Researcher: The target is the glucose-specific phosphotransferase enzyme IIA component from Bacillota.

Target sequence: MFSFFKKKEAPVEENKTPVLTAYLSGKVIPIDEVKDEVFSSKALGDGLGIEPEGNVIVAPCAGTVSALMEGSKHAVGLTLSNGAEILIHEGIDTVNMEGEGFKYFVKEGQKVNAGDKLLQFDSEKIKAHGYETTCIFVVTNGDEYPDMKLHTGMDAVQGETVIAEF

Starting binder: SEKLRKFIEKIKEVIDLMEIVIKILLRRLERHGDDEEAIKKVIERLKKVSGILFKVIRKMLERMRED

Modeller: All structures and binding effects here are computed, and none is measured.

Researcher: What does D16E/L17F/E19A do to the binder? D16 hydrogen-bonds to the target's H74 and touches V95, L17 rests against V38, F39 and L44, and E19 lies on M69.

Modeller: It is predicted to bind more weakly, so the starting design remains the template, the best design so far. E16 and F17 both reach the target's H89, but A19 nearly loses M69. Binder residues R27 and V56 also lose contacts, so the larger side chains may disturb the fit.

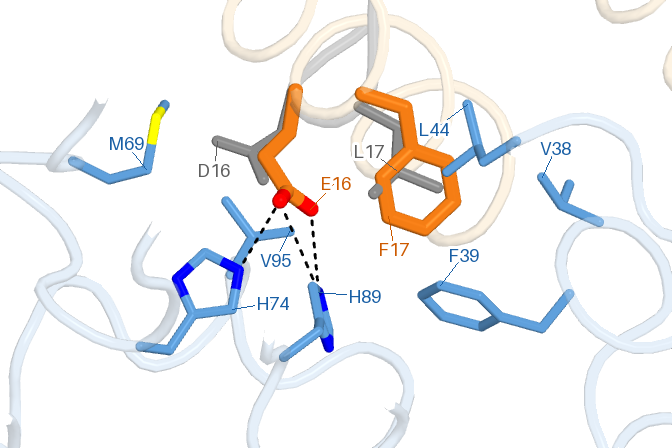
Binder edits D16E and L17F near target residues V38, F39, L44, H74 and H89, with old side chains gray, new ones orange and the target blue. Here and below, any dashes link polar atoms that lie close in one sampled model; some don't hold up in repeat predictions, and the text doesn't count them.

Researcher: And E9D/I24R/I52L? E9 hydrogen-bonds to the target's N96 and Y131, I24 touches E85, and I52 touches A43.

Modeller: Predicted binding is much weaker. L52 keeps A43, but D9 only grazes N96, R24 hydrogen-bonds to T140, and the binder shifts. The long, charged arginine may not fit, though the shorter D9 could also contribute.

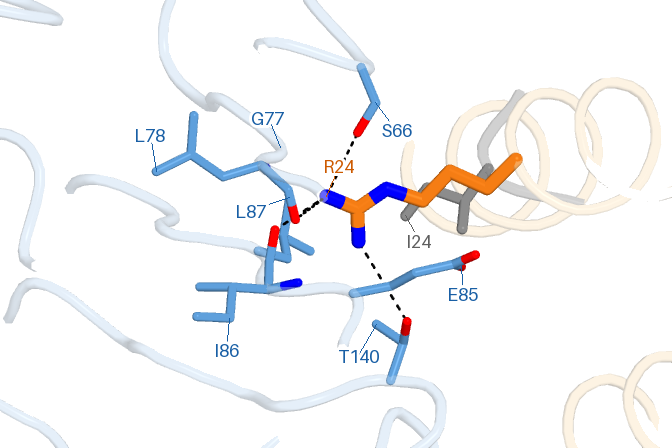
I24R near target residues E85, L87 and T140.

Researcher: Next is E13S/D16T/L25A. E13 bonds to the backbone of the target's D93, close to the negative charges of D36 and D93. D16 contacts H74 and V95, while L25 has no steady partner.

Modeller: This variant is predicted to bind more tightly and becomes the template. S13 hydrogen-bonds to D93 and N96, T16 keeps V95 but drops H74, and A25 stays uninvolved. The binder's K12 gains a salt bridge to E98. Removing acidic groups beside an acidic patch probably eases repulsion, although no edit is isolated.

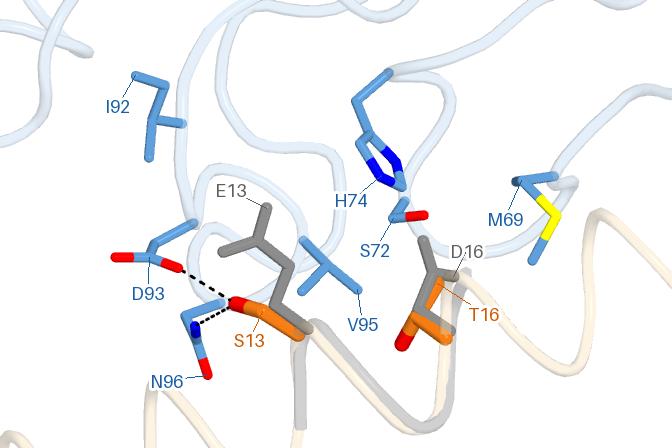
E13S and D16T with target residues H74, D93, V95 and N96.

Researcher: What about E9I/S13T/R63A? E9 and S13 make the hydrogen bonds just described, and R63 pairs with the target's E37.

Modeller: Together they are predicted to impair binding. I9 keeps the backbone bond to N96 but loses Y131, T13 retains its hydrogen bonds, and A63 leaves E37. The lost polar links are a plausible cause.

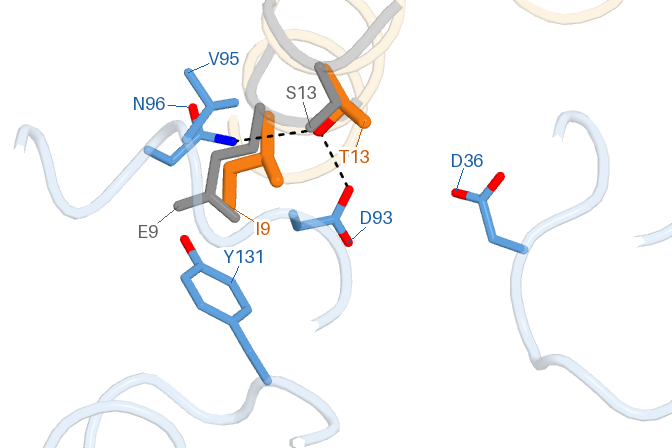
E9I and S13T beside target residues D93, N96 and Y131.

Researcher: How does K6R/K12R/E19Q fare? K6 has no steady contact, K12 meets the target's V95 and E98, and E19 meets M69.

Modeller: Predicted binding is about the same, and the template stays. R6 brushes Y131, R12 preserves the E98 salt bridge, and Q19 still lies on M69, so these similar side chains seem to do similar jobs.

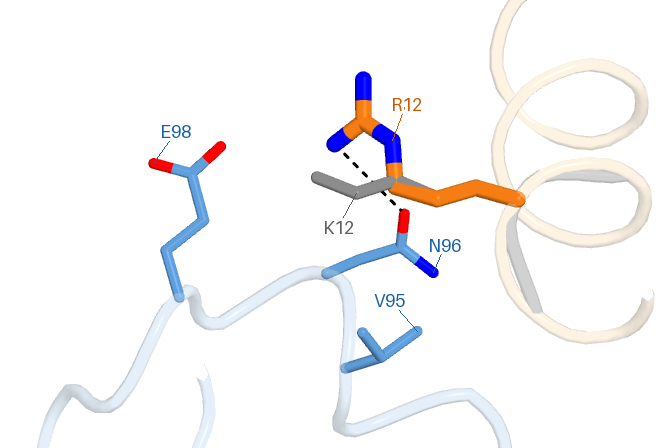
K12R near target residues V95 and E98.

Researcher: Consider E9D/K10M/T16A. E9 reaches the target's N96 and Y131, K10 forms salt bridges with D36 and D93, and T16 touches V95.

Modeller: The variant is predicted to bind more weakly. A16 keeps V95, but D9 falls short of Y131, M10 loses steady contact, and the binder's K12 lets go of V95 and E98. Losing charge pairing along this acidic edge probably contributes.

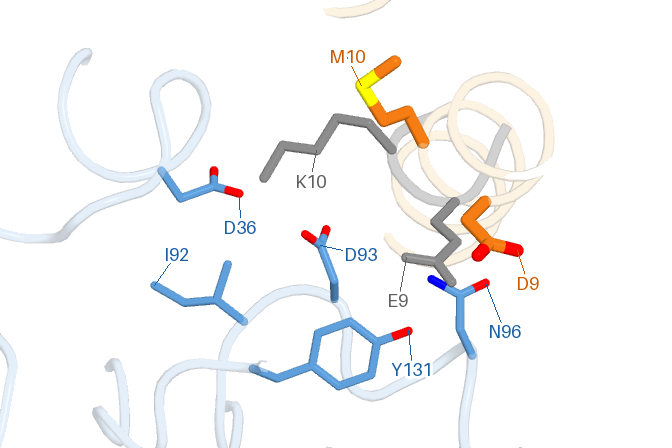
E9D and K10M with target residues D36, D93, N96 and Y131.

Researcher: What happens with R27F alone? In the template, R27 touches the target's S66 and pairs with E108.

Modeller: It is predicted to improve binding and joins the template. F27 spreads across T64, S66 and T79, and the binder's K41 now touches E144. A flat ring apparently suits this strand surface better than a flexible arginine, whose exposed salt bridge may be worth little.

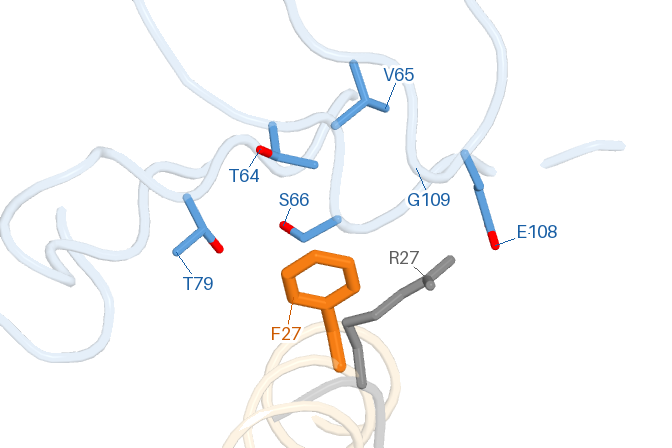
R27F with target residues T64, S66, T79 and E108.

Researcher: And I20L/V56I/M60Q? I20 sits against the target's M69 and L87, V56 against V38, and M60 grazes E37.

Modeller: Tighter binding is predicted, and all three are carried forward. L20 adds A75, I56 adds E37, and Q60 has no steady partner. The binder's T16 also reaches M69, and K59 pairs with E37. Better nonpolar filling is a likely reason, but the edits' shares cannot be separated.

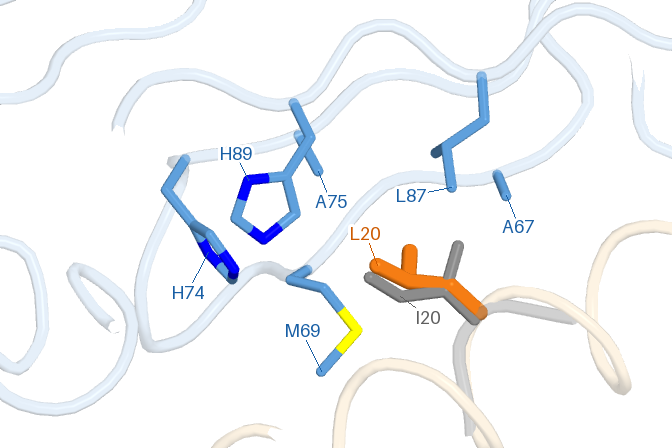
I20L among target residues M69, A75 and L87.

Researcher: Now take K12R/L17A/K23M. K12 contacts the target's V95 and E98, and L17 covers V38, F39 and L44. K23 touches A67, bonds to the L68 backbone and pairs with E108.

Modeller: Predicted binding hardly changes, so the template stands. R12 holds E98, A17 keeps only L44, and M23 keeps only A67. The contacts do not explain why so much loss is tolerated.

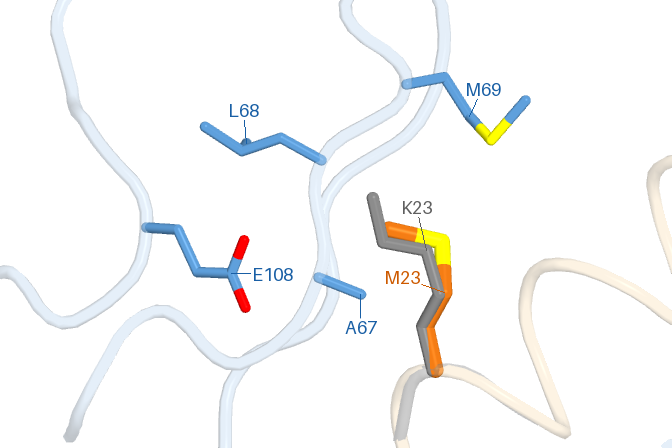
K23M beside target residues A67, L68 and E108.

Researcher: What of K12M/V21M/F27H? K12 has those same partners, V21 skims the target's L44, and F27 covers T64, S66 and T79.

Modeller: This variant is predicted to bind about as well, and is not kept. M12 loses the salt bridge and H27 retains only S66, while M21 settles against L44 and T140. That gain may offset the losses, or histidine's ring may partly stand in for phenylalanine's.

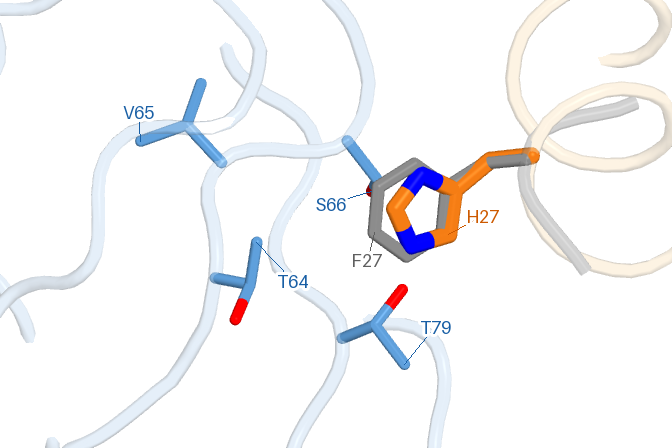
F27H near target residues T64, S66 and T79.

Researcher: Then I24H/F27M/I52L? I24 now nestles against the target's G77, E85 and L87, F27 lies across the strands, and I52 touches A43.

Modeller: These edits are predicted to impair binding greatly. H24 hydrogen-bonds to S66 and the I86 backbone but loses L87. M27 keeps only S66, and L52 stays on A43. Burying a polar ring at 24 may cost more than its bonds repay, and losing the ring at 27 could add to that.

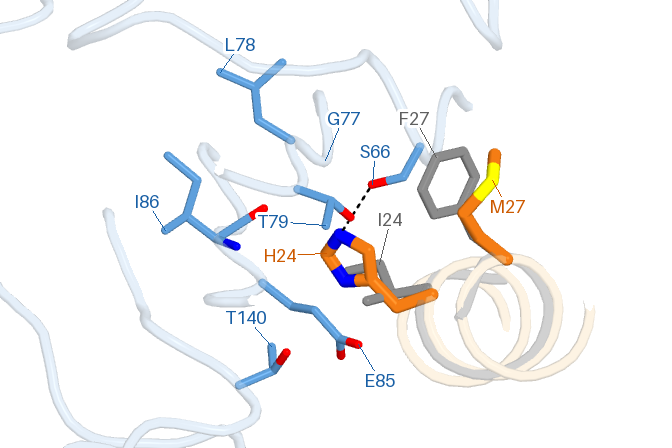
I24H and F27M with target residues S66, T79, E85 and I86.

Researcher: How about K23Y/I24R/R28H? K23 meets the target's A67, L68 and E108, I24 meets G77, E85 and L87, and R28 pairs with E85 and E144.

Modeller: Much weaker binding is predicted. Y23 moves onto M69, and H28 trades its salt bridges for hydrogen bonds to T79 and E85. R24 pairs with E85 and bonds to I86 and T140, yet leaves G77 and L87. Polar bonds again seem a poor substitute for isoleucine's fit, though the neighbouring losses may matter too.

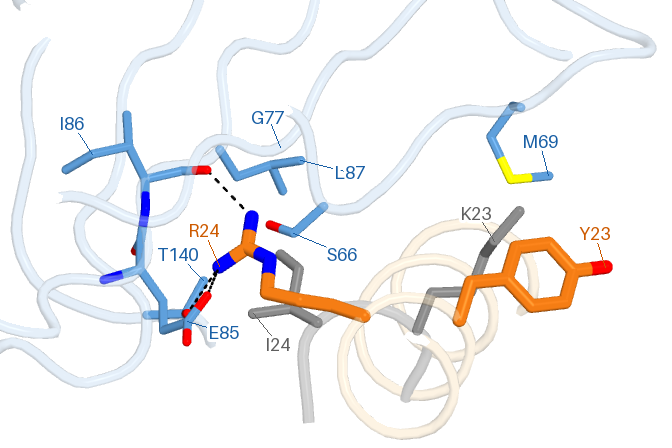
I24R and K23Y near target residues M69, E85, I86, L87 and T140.

Researcher: What does F27I/K41S/R45Q do? F27 covers the target's T64, S66 and T79, and K41 touches E144. R45 bonds to the T140 backbone, touches N141 and pairs with D143 and E144.

Modeller: It is predicted to bind far more weakly. I27 keeps only S66, S41 hydrogen-bonds to E144, and Q45 just brushes T140. Removing positive charge opposite the target's acidic helix is a likely cause, alongside the lost ring.

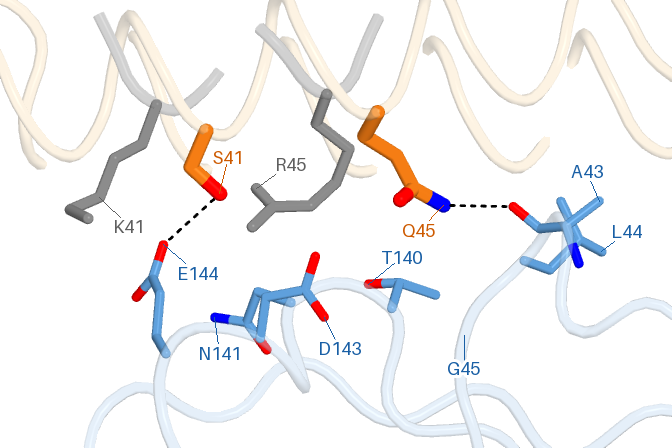
R45Q and K41S facing target residues T140, N141, D143 and E144.

Researcher: And K59A by itself? K59 forms a salt bridge with the target's E37.

Modeller: Predicted binding is essentially unchanged, and the template keeps K59. A59 has no steady contact, so this peripheral salt bridge appears dispensable, perhaps because water competes well for both charges.

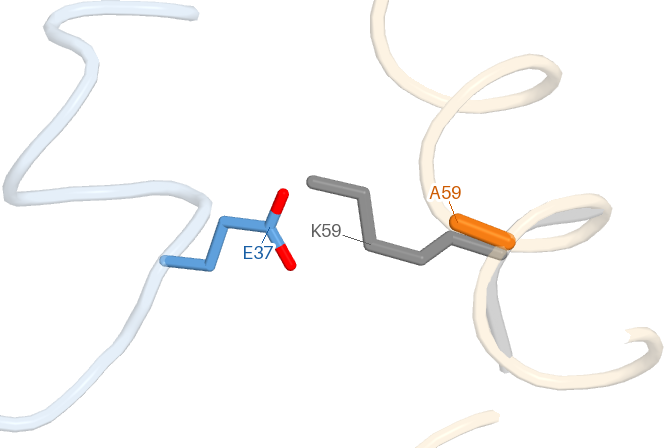
K59A opposite target residue E37.

Researcher: Next comes S13Y/I24Q/K41M. S13 bonds to the target's D93 and N96, I24 contacts G77, E85 and L87, and K41 touches E144.

Modeller: The variant is predicted to bind much more weakly. Y13 trades those bonds for one to D36 and spreads over F39 and V95. Q24 bonds to S66, I86 and T140, and M41 stays on E144. The binder's E9 and K23 lose hydrogen bonds, suggesting that bulk at 13 or polarity at 24 unsettles the helix's placement.

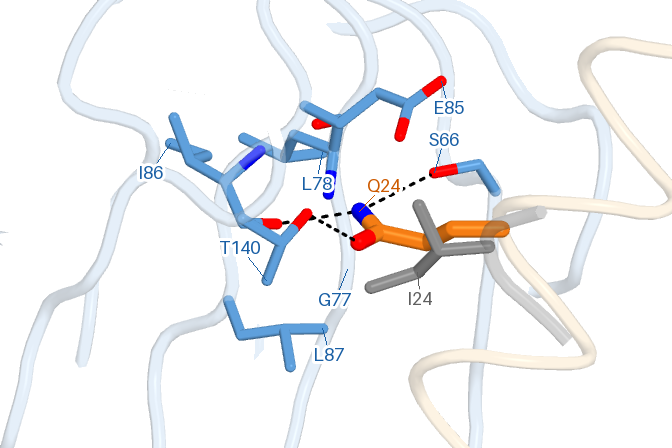
I24Q among target residues S66, E85, I86, L87 and T140.

Researcher: What about E9G/E19K/V21P? E9 bonds to the target's N96 and Y131, E19 lies on M69, and V21 skims L44.

Modeller: They are predicted to impair binding severely. G9 retains only the backbone bond to N96, K19 nearly loses M69, and P21 touches L44. Contacts also drop away at binder positions 13, 16 and 27. Glycine and proline both tend to destabilize helices, which could explain such widespread loosening.

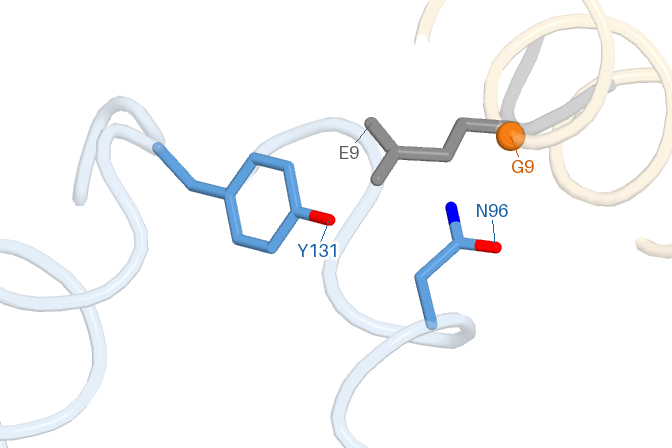
E9G beside target residues N96 and Y131.

Researcher: Which design is best overall?

Modeller: The template carrying E13S/D16T/I20L/L25A/R27F/V56I/M60Q. It is predicted to bind far more tightly than the starting design, with a confidently modelled interface.

Final binder: SEKLRKFIEKIKSVITLMELVIKIALFRLERHGDDEEAIKKVIERLKKVSGILFKIIRKQLERMRED

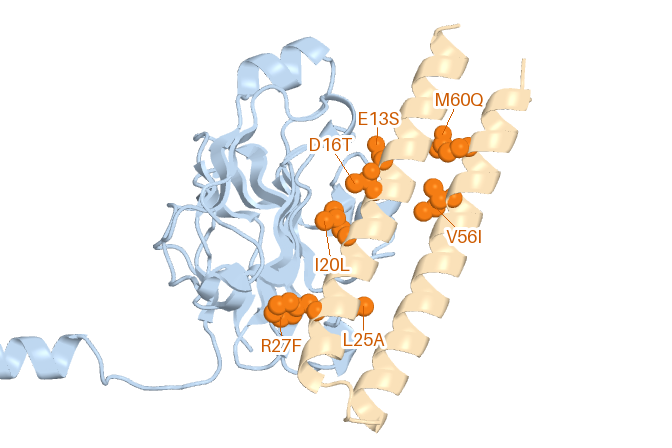
The whole final complex, with the target pale blue, the binder pale orange and side chains that differ from the start as orange spheres.

Researcher: So what does this target want from a binder?

Modeller: The predictions favor an intact first helix with aliphatic side chains at 20 and 24, against the target's M69, A75, G77 and L87. They favor a ring at 27 over T64, S66 and T79, the one gain traced to a single edit. Small, neutral polar residues suit 13 and 16, near the target's D93 and V95, and glutamate at 9 reaches Y131. Nonpolar binder residues 17, 52, 53 and 56 cover the patch around V38 and A43.

Positive charge appears useful at binder position 10, facing D36 and D93, and at 28 and 45, facing E85, D143 and E144. It seems less important at 12, 23 and 59. The predictions argue against an acid or a bulky ring at 13, glycine or proline within the first helix, and especially polar residues at 24, however many hydrogen bonds they offer. Most of these preferences are inferred from combined edits.